Researcher: The target is a bacterial periplasmic or secreted lipoprotein, possibly one domain of it: MSQLPSVTGRQVIADLGKVGFEVARIRGSHHILIHSDQRRTVVPMHSGETIGRGLLTQILRDCQITRNEFRSLL

The starting nanobody, numbered sequentially along its chain, is: EVQLVESGGGLVQAGGSLRLFCAASGFTWSDYIMAWLRQAPGKRREWVATIAPDGRTFYADSVKDRFTISRDNAKNTVSLQMNSLKPEDTAIYFCARLGEGGFNGRGEGGGYWGQGTQVTVSS

Predicted starting complex, target first:
Amino acid sequence: MSQLPSVTGRQVIADLGKVGFEVARIRGSHHILIHSDQRRTVVPMHSGETIGRGLLTQILRDCQITRNEFRSLL
Amino acid sequence: EVQLVESGGGLVQAGGSLRLFCAASGFTWSDYIMAWLRQAPGKRREWVATIAPDGRTFYADSVKDRFTISRDNAKNTVSLQMNSLKPEDTAIYFCARLGEGGFNGRGEGGGYWGQGTQVTVSS
């Protein structure tokens, strides 16, 4: 069983960038990420704060990335 | 300053191979995530492949098992070996450095990309 890592929004954006996600738009703290294959998600970026487990789960679901795949991006 | 210069593009027949090179200067490129992107006429820029500082590589599904990204520390280059080329691979190919906001380089601590090299695959 893979555990969901404790990561900040900055770390999530950087790790998703490794597989082609880019910030398309910023609205306040909400960073809207898009992939060229049209996958999309929203990552809140608050300095130093980790992403809540429920939100991170939804982000990975939006990106169609498993917990194991995400850990391999770290 | 920071420069990324792509080369190796050209015209090749479908099924053929081509190797692209990216010369990087003005930074310690081995400390950065580097990528190849491509853009066909009238289409959005598409991510192709990424190589991380620790050597891990990542590929878009459309090029997986056909393209290989690598780096050569002796030559300070990143390369993209492209095999089994298809007409759909026709595009301008860009070497890019990943910044905090993606490959959208402006010299403000973000990403950088070069001017690109044209790859044309004919049937």

Modeller: All structures and binding effects here are computed predictions, not experimental measurements.

Researcher: What does R56W do in the binder's CDR2?

Modeller: Predicted affinity decreases. R56 hydrogen bonds to the backbone of target S72 and L74, despite lying near the like charge of target K18. The variant has no reliable pose. Tryptophan removes the charge repulsion but probably cannot replace arginine's hydrogen bonds.

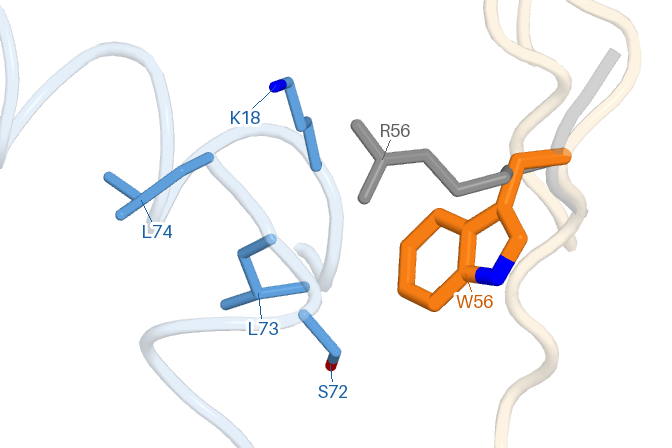
R56W on the baseline pose near target K18, S72, L73 and L74, with the old side chain gray, the new one orange and target residues blue. In every panel, a dashed line is a polar contact in that particular model; only those that persist from model to model count as bonds in the text.

Researcher: And E100G, in CDR3?

Modeller: It is inferior by the score. Binder E100 forms a salt bridge with target R10, and glycine has no side chain to pair with that charge. This is a plausible cause, though the variant cannot be placed with confidence.

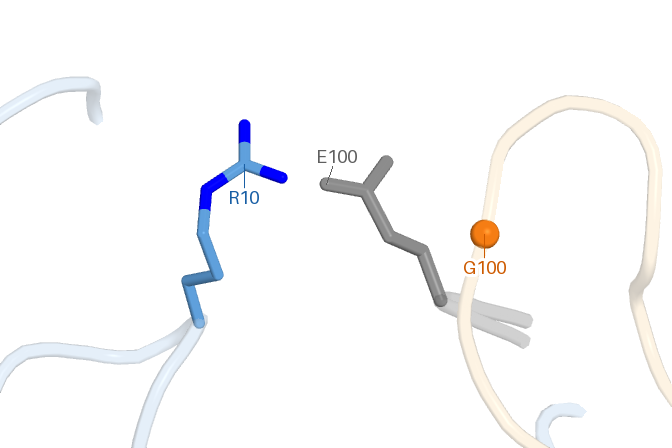
E100G on the baseline pose, with target R10.

Researcher: What about N104G in the same loop?

Modeller: Predicted affinity increases, and N104G joins the baseline. The asparagine has no consistent target contact, while the glycine just grazes E22 on a target strand. So light a contact explains little, but glycine may let the loop settle closer to the strand.

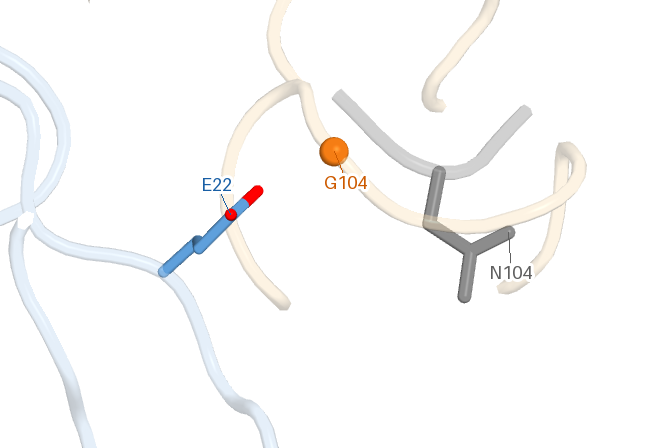
N104G beside target E22.

Researcher: How does L98Y, also in CDR3, fare?

Modeller: Predicted affinity decreases sharply. Binder L98 rests against G17 in a target helix, where the lack of a side chain allows a close approach. Tyrosine gives no dependable pose, perhaps because its ring is too large for that space.

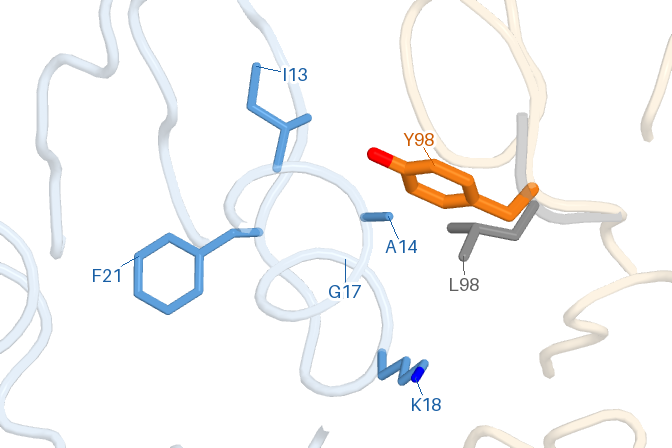
L98Y on the baseline pose, with target I13, A14, G17, K18 and F21.

Researcher: What happens with F103V in CDR3?

Modeller: The variant is inferior by the score. F103 only brushes target G17 and E22, yet with valine the binding mode becomes uncertain. Those faint contacts do not explain the loss; a short, beta-branched side chain may suit the loop poorly.

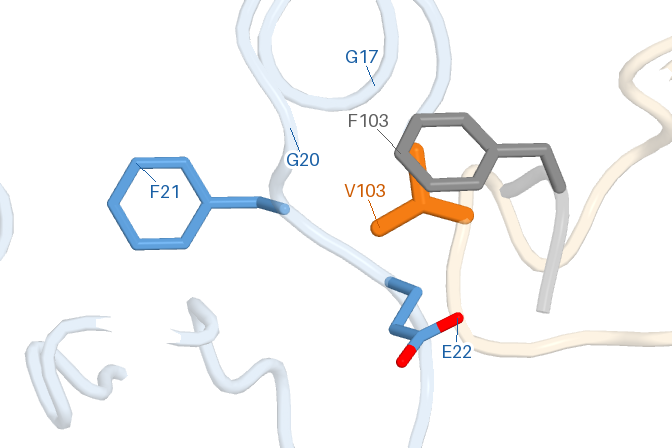
F103V on the baseline pose, with target G17, G20, F21 and E22.

Researcher: And P53S, in CDR2?

Modeller: It is far inferior by the score. P53 has no lasting contact with the target, and the serine variant has no trustworthy pose, so contacts offer no explanation. Proline restricts the backbone and may hold CDR2 in a useful shape.

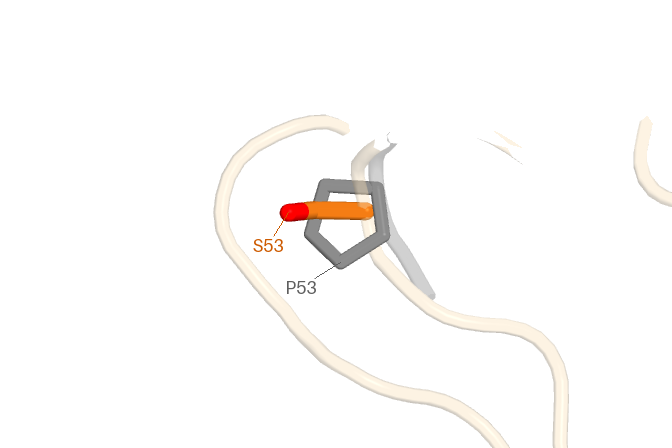
P53S on the baseline pose, with no target residue close enough to draw.

Researcher: What does F58D do, further along CDR2?

Modeller: It brings a large decrease in predicted affinity. The phenyl ring lies against target K18, V19 and L73, spanning two helices. Aspartate leaves the pose unresolved, and its charge is probably costly to bury on this largely nonpolar patch.

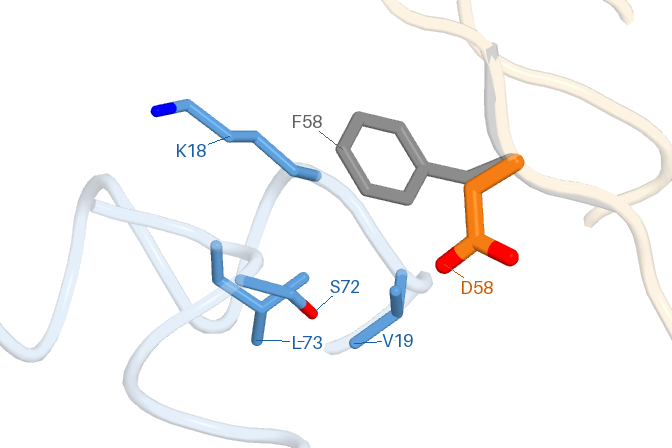
F58D on the baseline pose, with target K18, V19, S72 and L73.

Researcher: And serine there, F58S?

Modeller: That is also far inferior by the score, with no reliable placement. Serine is uncharged, so charge alone cannot account for both results. Losing the ring's packing on target K18, V19 and L73 is the likely shared cause.

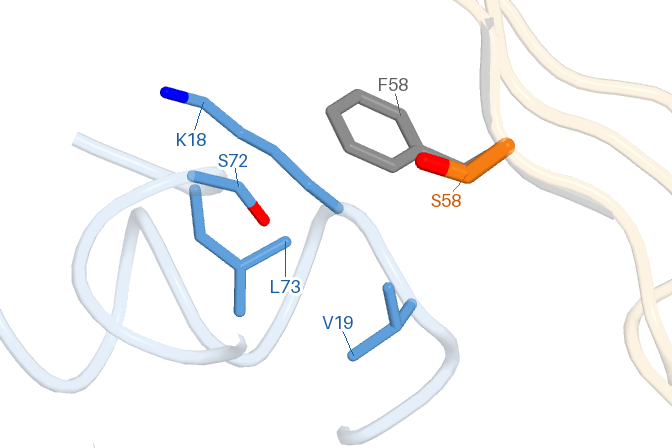
F58S on the baseline pose, with target K18, V19, S72 and L73.

Researcher: Back in CDR3, what about F103L?

Modeller: Predicted affinity is about unchanged, and the baseline keeps F103. Leucine gives up the light touches on target G17 and E22, while binder R56 gains a hydrogen bond to the backbone of target L73. Position 103 apparently needs no aromatic ring, although leucine suits it better than valine.

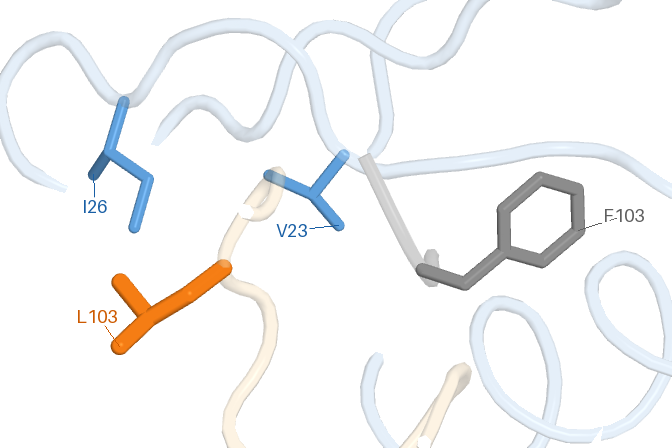
F103L with the old binder laid onto the new pose, near target V23 and I26.

Researcher: How does F58N compare with the baseline?

Modeller: Predicted affinity decreases steeply, and no convincing pose emerges. Asparagine's small polar amide seems a poor substitute for the broad nonpolar face that F58 presents to target K18, V19 and L73.

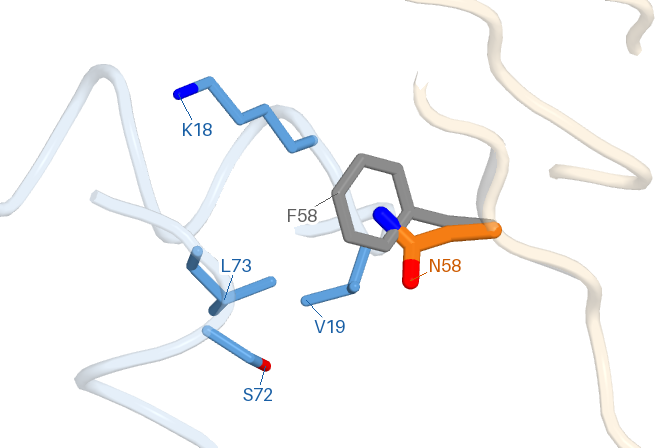
F58N on the baseline pose, with target K18, V19, S72 and L73.

Researcher: What comes of L98I?

Modeller: It is inferior by the score. Isoleucine only skims target G17, where leucine packs, and the pose shifts. Hydrogen bonds are lost from binder T50 to the target K18 backbone, and between the backbones of binder G101 and target V23. In exchange, binder R56 bonds to the target L73 backbone, and binder E100 and F103 pack against target R10 and E22, respectively. Branching nearer the backbone may upset the fit more than these gains repay.

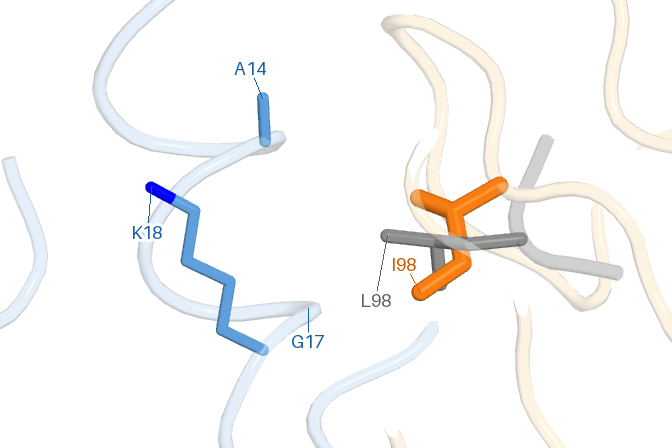
L98I with target A14, G17 and K18.

Researcher: And A52L, in CDR2?

Modeller: This variant is superior by the score, so the baseline now carries A52L with N104G. Alanine makes no stable contact, whereas leucine packs against target K18, and binder F58 stops doing so. The longer side chain probably covers the hydrocarbon stem of the lysine well.

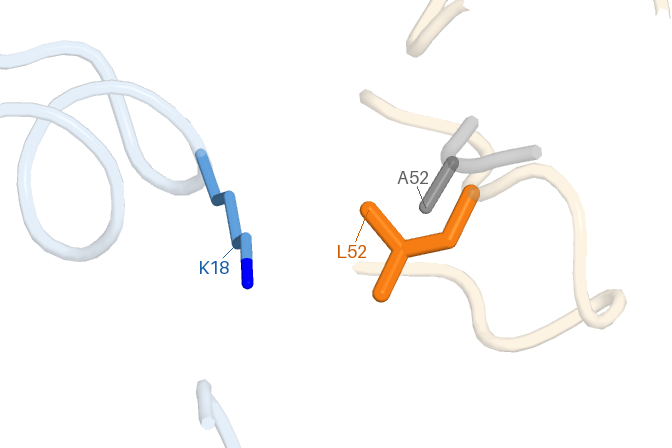
A52L beside target K18.

Researcher: What does E100W do on that baseline?

Modeller: Predicted affinity decreases greatly. Here E100 only lightly touches target R10 and I13, so lost contacts hardly explain the size of the effect. Tryptophan yields no settled pose; a bulky neutral ring may fit badly where an acid can complement R10.

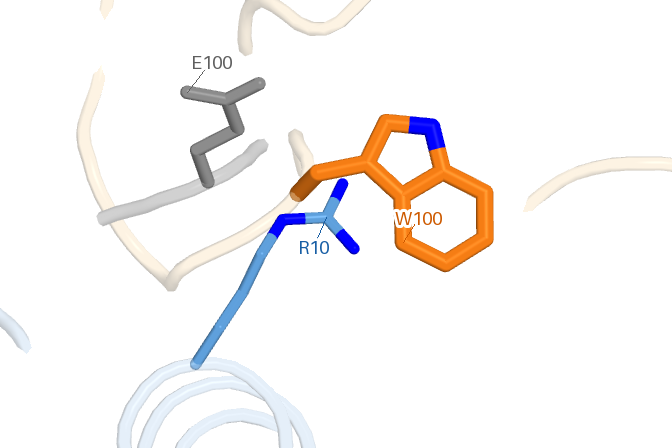
E100W on the baseline pose, with target R10.

Researcher: What about F58H?

Modeller: By the score it is far inferior. F58 now sits against target V19 and L73, and the histidine variant cannot be positioned reliably. Its ring is aromatic but smaller and more polar, which suggests that aromaticity alone is not enough.

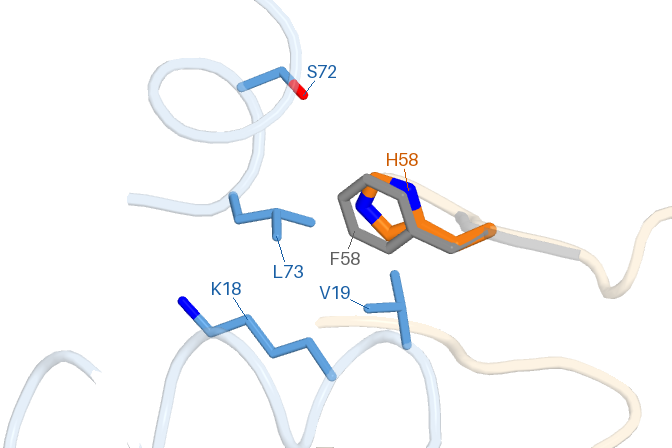
F58H on the baseline pose, with target K18, V19, S72 and L73.

Researcher: And R56F?

Modeller: There is a large decrease in predicted affinity, and the pose is uncertain. A phenyl ring cannot donate the hydrogen bonds that arginine makes to the backbone of target S72 and L74. This helix end probably calls for a polar partner.

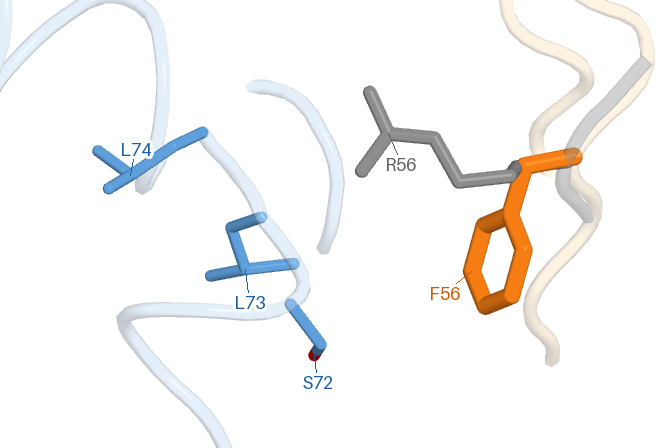
R56F on the baseline pose, with target S72, L73 and L74.

Researcher: How does F58D behave now that A52L is present?

Modeller: It is again far inferior by the score, without a dependable pose. Binder L52 has taken over the contact with target K18, so the ring's packing on target V19 and L73 appears important in itself.

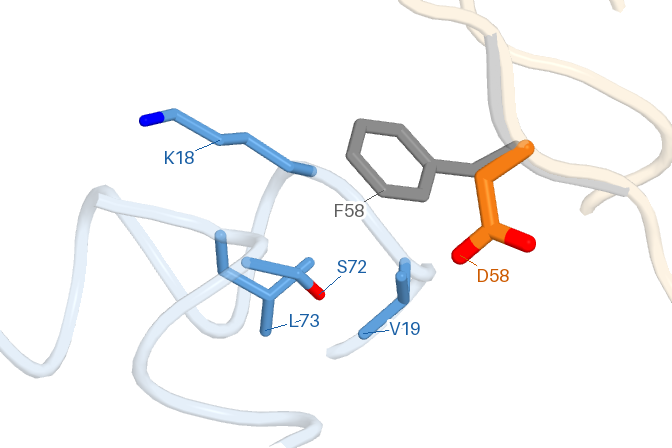
F58D on the pose of the baseline containing L52, with target K18, V19, S72 and L73.

Researcher: What happens with W29F, in CDR1?

Modeller: Predicted affinity increases, and W29F is carried forward. Neither side chain makes steady contact with the target, and the salt bridge from binder framework R45 to target E22 disappears. The contacts do not explain the gain, which might come from how CDR1 packs within the nanobody.

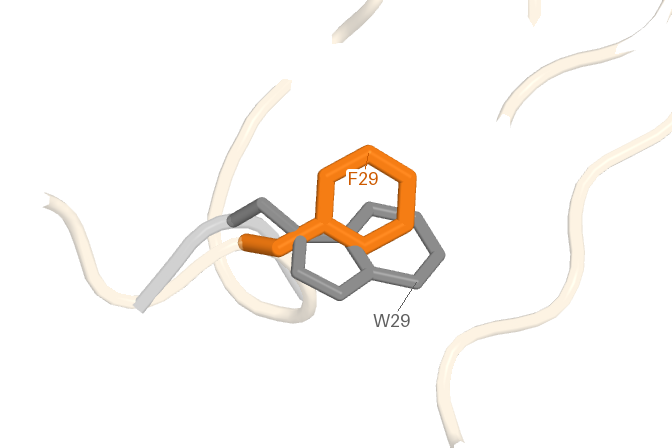
W29F, with no target residue close enough to draw.

Researcher: And F58Y?

Modeller: Predicted affinity decreases markedly. Tyrosine keeps the packing on target V19 and L73 and adds a hydrogen bond to the target S72 backbone, while binder R45 regains its salt bridge with target E22. These contacts do not account for the loss. Possibly, stripping water from the hydroxyl costs more than its bond returns.

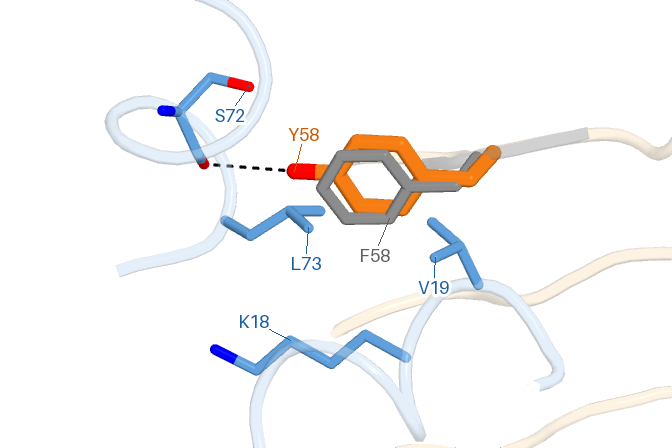
F58Y with target K18, V19, S72 and L73.

Researcher: What does R56H do?

Modeller: The variant is far inferior by the score and has no clear binding mode. Histidine can donate hydrogen bonds, but it is shorter than arginine and mostly neutral, so it probably cannot bridge the backbone of target S72 and L74 in the same way.

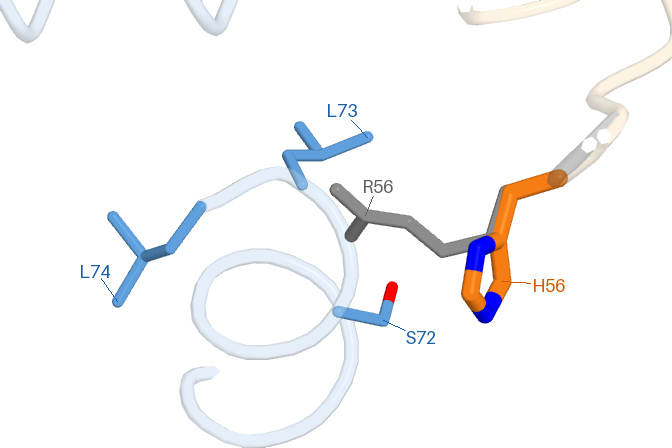
R56H on the baseline pose, with target S72, L73 and L74.

Researcher: Which design is best overall?

Modeller: The one with the mutations W29F, A52L and N104G. It is far superior to the start by the score, and its predicted interface is moderately confident. Its sequence is: EVQLVESGGGLVQAGGSLRLFCAASGFTFSDYIMAWLRQAPGKRREWVATILPDGRTFYADSVKDRFTISRDNAKNTVSLQMNSLKPEDTAIYFCARLGEGGFGGRGEGGGYWGQGTQVTVSS

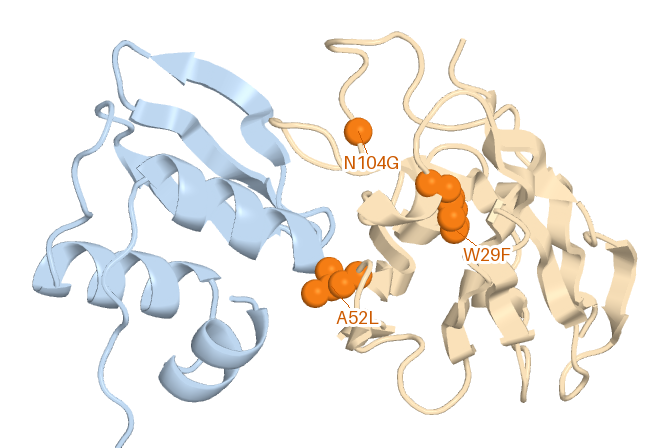
The final complex, with the target pale blue, the binder pale orange and side chains that differ from the start as orange spheres.

Researcher: What does this target want from a binder?

Modeller: The predictions favor close nonpolar packing along target G17 to G20. Binder L98 covers G17; binder I33, T50 and L52 surround K18, with T50 also bonding to its backbone; and framework W47 lies on V19 and G20. Binder position 58 favors phenylalanine against target V19 and L73, with even tyrosine faring much worse.

Around that core, they favor binder R56 bonding to the backbone of target S72 and L74, and binder E100 pairing with target R10. CDR3 meets the target strand through its backbone, G101 bonding to V23 and G104 to E22. Away from steady contact, they prefer binder F29 and P53, and accept phenylalanine or leucine at 103.

In the binder, they advise against aromatic rings at 56, polar groups at 58, tyrosine or isoleucine at 98, glycine or tryptophan at 100, valine at 103 and serine at 53.